Scientist: A phenylalanine on a target helix sits among aromatic rings of our starting antibody. The target is a DUF3263 domain-containing protein from Arthrobacter, possibly just one domain.

Target: MISERDQQRRTCAAFRQTSLSLYELWLRYVGLGGNAGEEEVDAYLYSSLLLPAFERDMLAHAVNEFIAEQPAPPRAPYSGEGRGGS

Starting antibody: VH: EVQLVESGGGVVQPGGSLRLSCVASGFTSGYQTSNWVRQAPGKGLEWVAFVSSDGNFKYYAESVRGRFTISRDDSKNTVFLQMDSLRPEDTAIYYCAKVEITFPSPGTVNRRMHWGQGTLVTVSS VL: QSALTQPASVSGSPGQSITISCTGTSSDIGGYNFVSWYRQHPGEAPKAIIFDVSKRPSGISNRFSGSKFGNTASLTISGLQAEDEADYYCAARSDTPPLLFGGGTKVTVL

Backbone model:
Amino acid sequence: MISERDQQRRTCAAFRQTSLSLYELWLRYVGLGGNAGEEEVDAYLYSSLLLPAFERDMLAHAVNEFIAEQPAPPRAPYSGEGRGGS
Amino acid sequence: EVQLVESGGGVVQPGGSLRLSCVASGFTSGYQTSNWVRQAPGKGLEWVAFVSSDGNFKYYAESVRGRFTISRDDSKNTVFLQMDSLRPEDTAIYYCAKVEITFPSPGTVNRRMHWGQGTLVTVSS
Amino acid sequence: QSALTQPASVSGSPGQSITISCTGTSSDIGGYNFVSWYRQHPGEAPKAIIFDVSKRPSGISNRFSGSKFGNTASLTISGLQAEDEADYYCAARSDTPPLLFGGGTKVTVL
């Protein structure tokens, strides 16, 4: 189990690695079923407020859903890629 | 007009299983959470289970955790409640309830709950 | 699961106004703007009459109004009519459970 503070810190770190604005994250969170206002989400992400577990988990889910939508990183090619059977 | 139609209720012995279905129509928003809410005979309403608008975040009342599973089939606009290890205290009318989420203006959220007619589950020996 | 506190019954005469209270905590009524009210006639499913604290669905009479102050939400029914005799439930977002109902209020029209 992780602490409430650990979850907050790691969710914020994950969010900051995305291209989402706070407002875009909040809209995704609310559309999924989250109930905190934008100001409360802001305060939670920047350590001035803790949210209940349901809301923390929903916000984490919104971040993770966005991450899963992003294109996979480019793969490194093998020397034989682009060749038919020879 | 939003319509929710539940089915799958019946009489079952303790320890048995049932699967409830809720077929939805008439929503114009792409954002709806889904809930099961039950009402024991002569009692009030009790929330049972939740699934997020994307179908991937689920939450359960403590009284049913580990025994009930909420799920969706989006191709059929259907939400399910799989009920296993049923107990006499699970006897109730089970309602499908969906919260429709809309954004009428920037920064403003409306949340409106719609209800089905209910389906009766009776657990008795 | 805890319930929001509603009076067990409220009564009034035709034409009068009545108010049903719904009291919770800062973790539900006080903390979120998701408060709704449902009317349930015997043998029927609940029907939404107020959502988001004070808004009426289309088709719901303006005799029904909702408000909240602090940790208490209120439903007011003005111009009381025989058809208003029913059970009334408040519901709110709560930290645990994520959706919490009141215990219900039986409205009697004298």

Colleague: That is F54. Numbering runs sequentially along each chain; H: and L: mark the heavy and light chains, and unprefixed residues are the target's. Every structure and change in binding here is predicted, not measured.

Scientist: What does H:V109→P do in the first trial?

Colleague: It is level with the start by the score. Proline rests against W26 and V30 as valine does, so either small nonpolar residue seems to suit this CDR-H3 position.

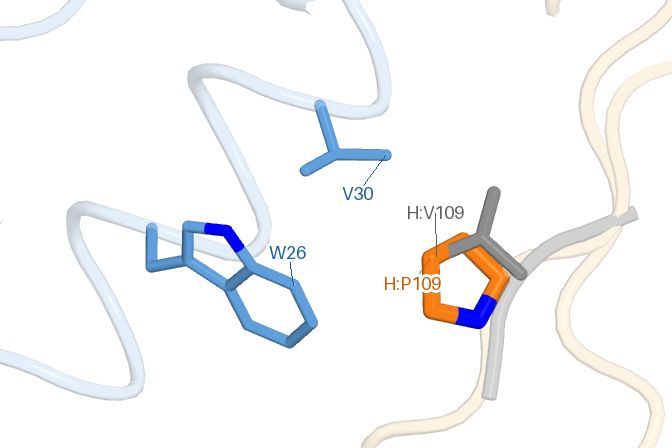
H:V109→P beside W26 and V30, with the old side chain gray, the new orange and target residues blue. Only one of the repeated predictions is pictured each time, with dashes for its possible hydrogen bonds; the discussion ignores those that don't recur across predictions.

Scientist: And H:T33→V, in CDR-H1?

Colleague: No predicted change. Both similarly shaped residues only graze L32 and G33, so the hydroxyl appears dispensable.

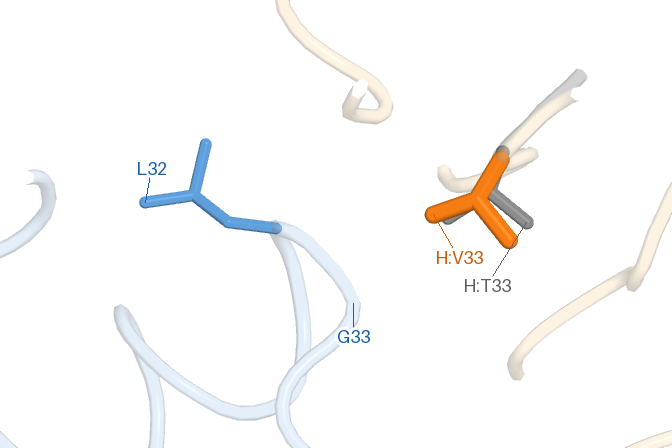
H:T33→V near L32 and G33.

Scientist: What about H:S53→I, in CDR-H2?

Colleague: A large predicted loss. Serine nestles against L32 and hydrogen-bonds to the G31 backbone, while its own backbone bonds to L32's. The variant has no reliable pose; plausibly a bulky side chain without a hydroxyl fits this helix end poorly.

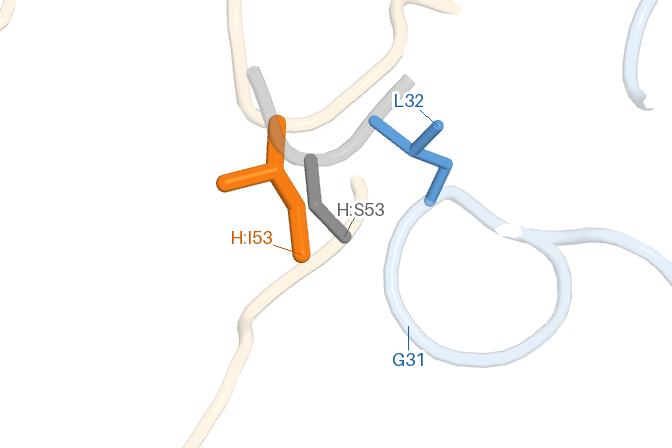
H:S53→I by G31 and L32, with the variant laid onto the earlier pose.

Scientist: In CDR-L3, L:D95→Y?

Colleague: The model finds it about equally likely to bind. Aspartate lies against P52, whereas tyrosine merely brushes E4, A53 and R56. Neighboring contacts shift without net benefit.

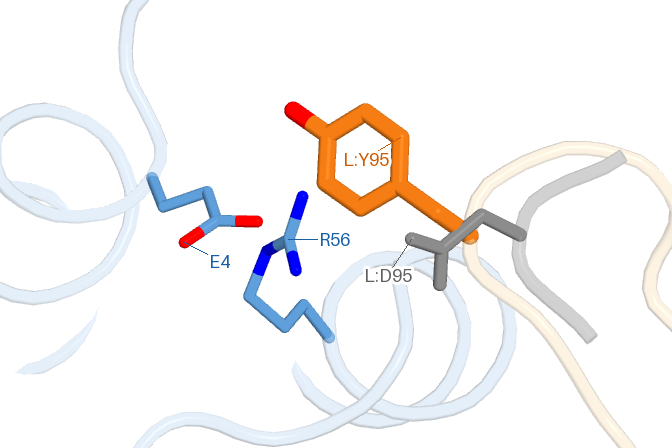
L:D95→Y near E4 and R56, with the old binder laid onto the new pose.

Scientist: How does H:F57→I fare?

Colleague: It is inferior by the score. This CDR-H2 ring spans F54, D57, M58 and H61, but isoleucine reaches only M58 and H61. The helix face seems to need a broad side chain, beyond mere hydrophobicity.

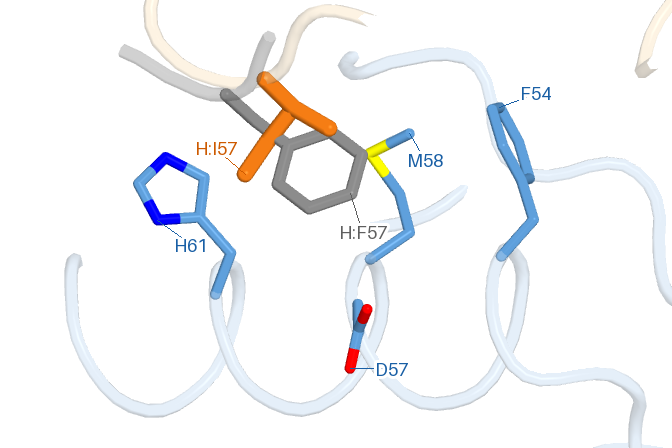
H:F57→I against F54, D57, M58 and H61.

Scientist: And L:F34→S, in CDR-L1?

Colleague: It is computed to be neutral. Phenylalanine hardly reaches N35 and serine makes no lasting contact, so little is given up.

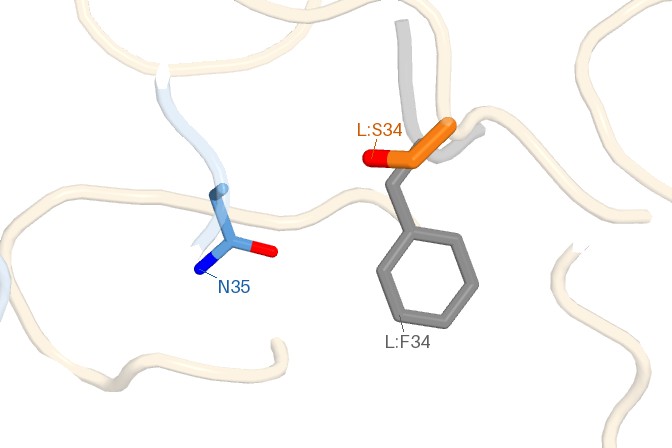
L:F34→S near N35.

Scientist: What happens with H:D54→T?

Colleague: It is far less likely to bind, by the model, and no dependable pose emerges. The CDR-H2 aspartate touches L32 and hydrogen-bonds to H61. That bond may outweigh having E65's like charge nearby, and threonine may be unable to reproduce it.

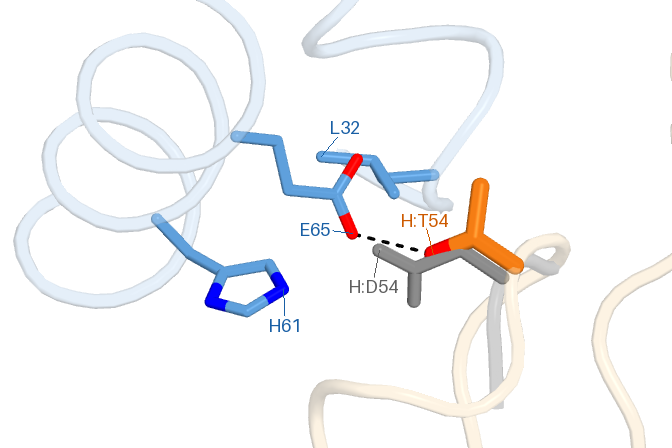
H:D54→T with L32, H61 and E65.

Scientist: Suppose we combine H:S53→I/L:G31→E/L:F34→Y?

Colleague: A predicted loss. Isoleucine touches G31 and L32 without serine's hydrogen bonds, L:Y34 reaches A36, and L:E31 stays off the target. H:S53→I is the likely cause, given its result alone, though why this combination suffers less is unclear.

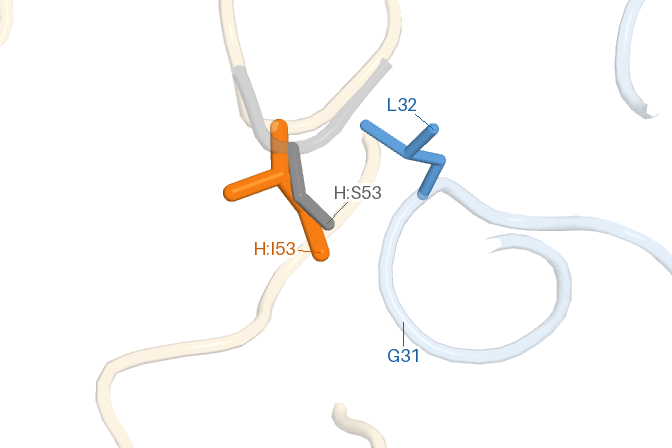
H:S53→I against G31 and L32.

Scientist: And H:N56→I/L:S94→G/L:P97→Q?

Colleague: The score is essentially unchanged. Isoleucine in CDR-H2 leans on H61, which asparagine only skims, but H:D54 loses its packing there, perhaps an even trade. Neither CDR-L3 position holds a steady contact before or after.

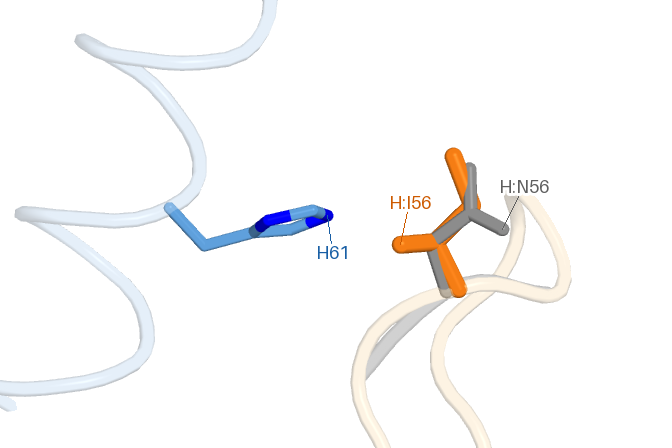
H:N56→I beside H61.

Scientist: What of H:Y31→G/H:S53→T/H:F57→L?

Colleague: That is computed to be strongly unfavorable, with no trustworthy pose. It removes the CDR-H1 ring lying on G31, branches the serine and shrinks the ring spanning F54 to H61. The blame cannot be apportioned.

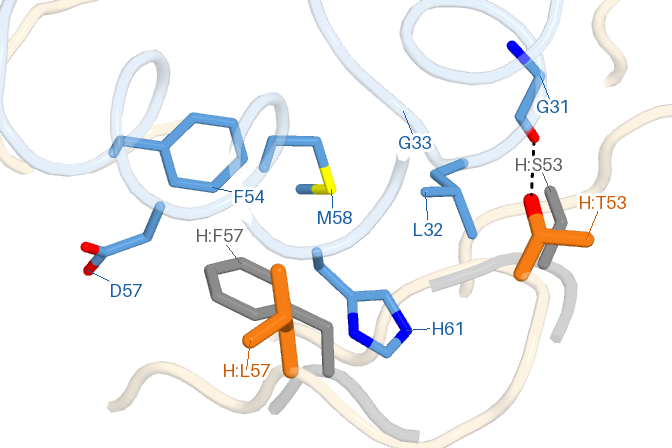
H:F57→L/H:S53→T with G31, L32, F54 and H61.

Scientist: How about L:Y32→F?

Colleague: Neither a gain nor a loss is predicted. The CDR-L1 ring trades N35 for P52, and L:R93 gains a salt bridge to E55, to no net effect. The hydroxyl looks optional.

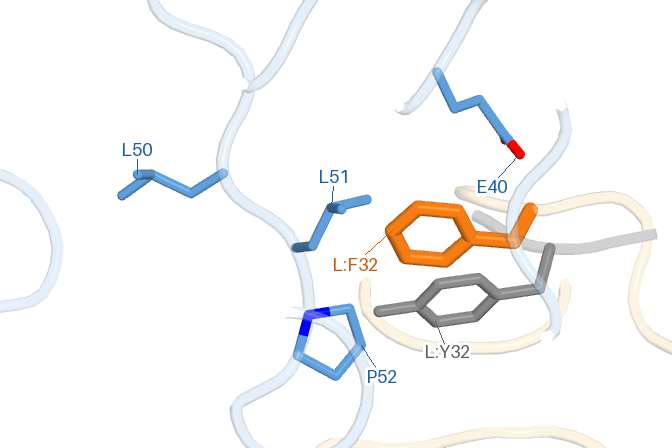
L:Y32→F near L51 and P52, with the old binder laid onto the new pose.

Scientist: And H:F50→M/H:S53→D/H:Y59→Q?

Colleague: Far inferior by the score, and the pose is uncertain. Two CDR-H2 rings that flank F54 go, one also covering M58, and a charge replaces the serine beside the G31 backbone. Any of these could hurt.

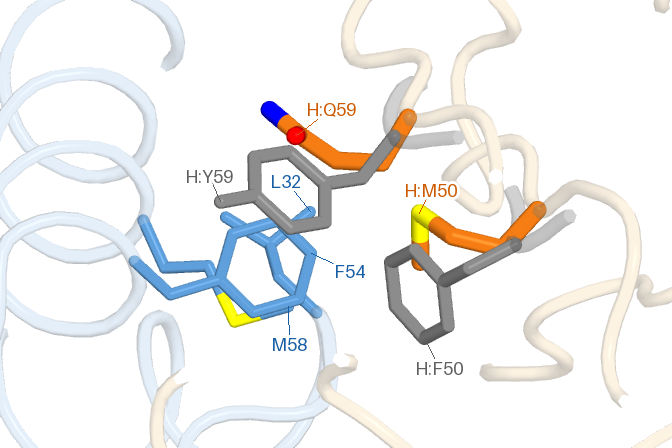
H:F50→M/H:Y59→Q with L32, F54 and M58.

Scientist: What does L:R93→G give?

Colleague: A predicted gain, and this becomes the working design. The CDR-L3 arginine packs and hydrogen-bonds against N35, while glycine scarcely touches it. Contacts don't explain the gain; perhaps the long side chain crowds the target loop or is costly to immobilize.

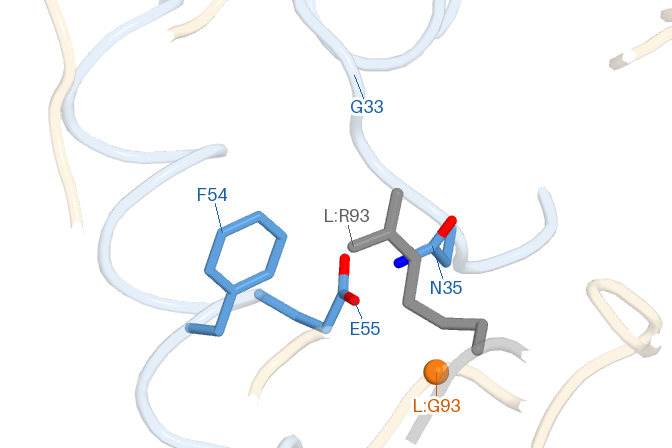
L:R93→G near G33, N35, F54 and E55.

Scientist: On that background, H:S29→F/L:F34→Y/L:P97→Q?

Colleague: It is superior by the score, so all three swaps carry forward. L:F34 by now rests on N35, and tyrosine extends that to A36, P52 and E55. H:F103 also gains G31, while L:D95 leaves P52. The other swapped positions have no steady target contact, making tyrosine the plausible contributor, though it is not isolated.

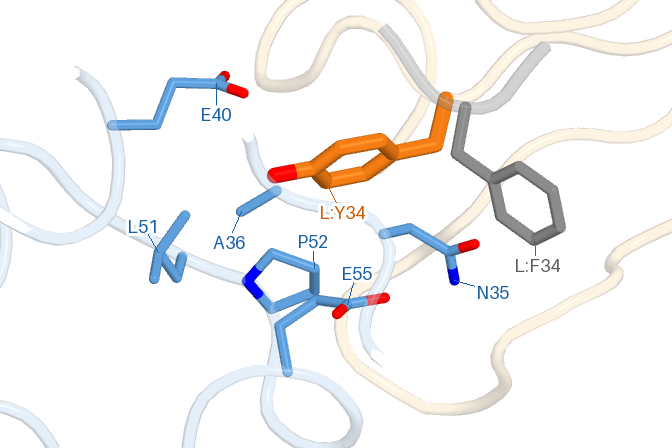
L:F34→Y among N35, A36, P52 and E55, with the old binder laid onto the new pose.

Scientist: And H:Y59→W?

Colleague: It is more likely to bind, by the model, and joins the working design. Tyrosine touches only F54, whereas tryptophan covers A53, F54 and D57. The larger flat ring presumably buries more of this helix.

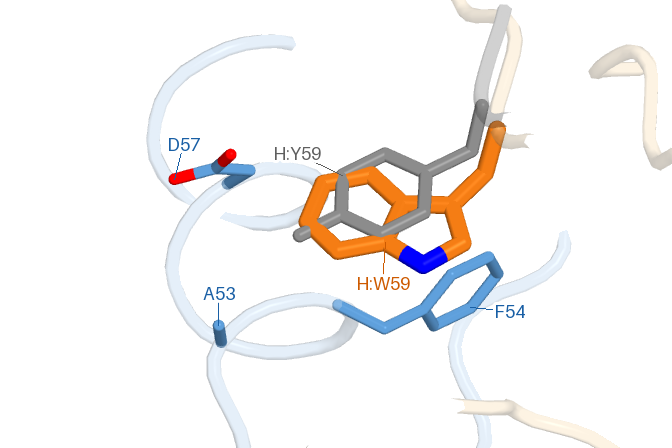
H:Y59→W against A53, F54 and D57.

Scientist: What about H:S53→T/H:W59→Y/L:P98→E?

Colleague: A large predicted loss. Threonine keeps serine's hydrogen bonds. Tyrosine gives up A53 while hydrogen-bonding to D57, undoing the favorable tryptophan swap. In CDR-L3, glutamate abandons proline's contact with F54. Weaker packing around F54 is a reasonable suspect.

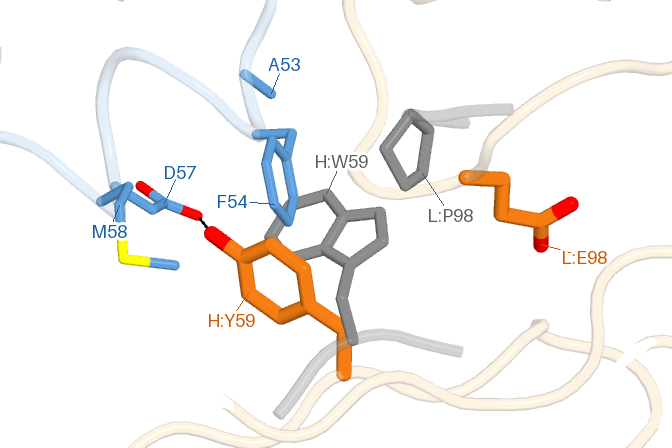
H:W59→Y/L:P98→E with A53, F54, D57 and M58.

Scientist: How does L:Y34→M compare?

Colleague: It ties with the working design by the score, so tyrosine stays. Methionine covers the same N35, A36, P52 and E55, suggesting that filling the space matters more than a ring or hydroxyl.

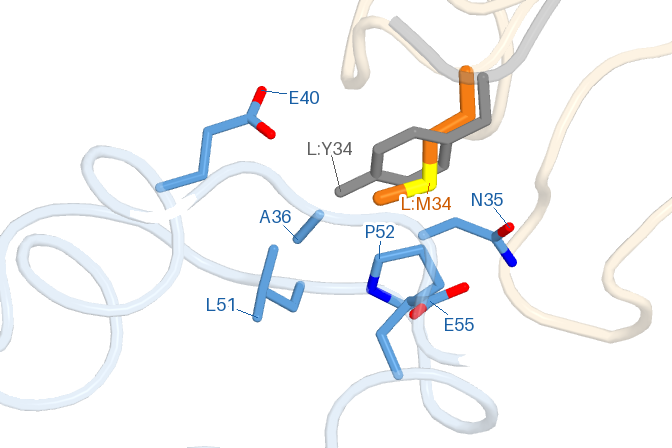
L:Y34→M among N35, A36, P52 and E55.

Scientist: And L:P98→E alone?

Colleague: It is computed to be highly unfavorable. Glutamate still touches F54 and adds a hydrogen bond to N35, but L:Y34 loses A36 and P52, and H:F103 loses G31. Proline probably shapes the loop and gives F54 a nonpolar neighbor, which a flexible, charged residue cannot. This swap could account for much of the preceding triple's loss.

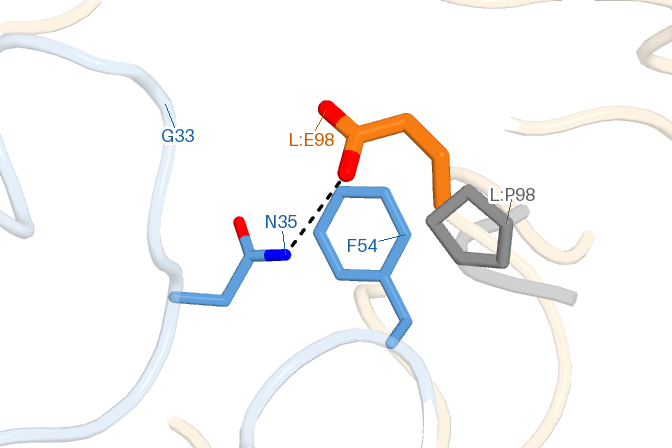
L:P98→E near G33, N35 and F54.

Scientist: Which design comes out best overall?

Colleague: The one carrying H:S29→F/H:Y59→W/L:F34→Y/L:R93→G/L:P97→Q. It is far superior to the start by the score, with a confidently predicted interface.

Final antibody: VH: EVQLVESGGGVVQPGGSLRLSCVASGFTFGYQTSNWVRQAPGKGLEWVAFVSSDGNFKWYAESVRGRFTISRDDSKNTVFLQMDSLRPEDTAIYYCAKVEITFPSPGTVNRRMHWGQGTLVTVSS VL: QSALTQPASVSGSPGQSITISCTGTSSDIGGYNYVSWYRQHPGEAPKAIIFDVSKRPSGISNRFSGSKFGNTASLTISGLQAEDEADYYCAAGSDTQPLLFGGGTKVTVL

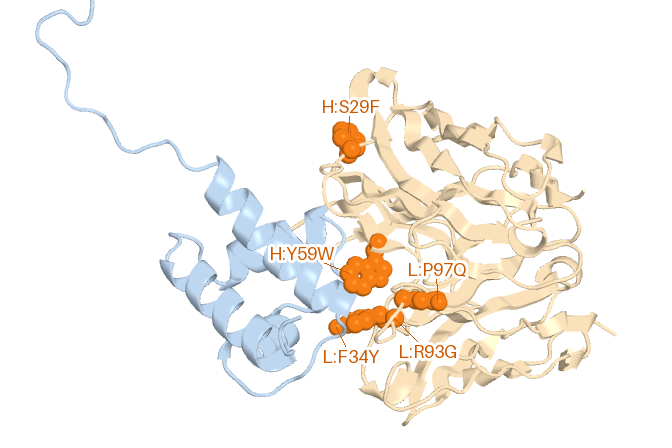
The final complex, target pale blue and binder pale orange, with side chains that differ from the start as orange spheres.

Scientist: So what does this target want from a binder?

Colleague: The predictions favor broad rings on the helix bearing F54, especially H:F57 and H:W59, with H:F50 and L:P98 completing the nonpolar surround. They favor small, polar H:S53 against the G31 and L32 backbone, and H:D54 bonding to H61.

The W26, L27 and V30 patch takes nonpolar H:F103 and H:V109, with proline tolerated at the latter. Near N35, glycine is preferred to arginine at L:93, and with that in place tyrosine or methionine serves at L:34.

The predictions disfavor isoleucine at H:53 or H:57, threonine at H:54 and glutamate at L:98. An extra hydrogen bond is no reason, by the model, to sacrifice packing or loop shape.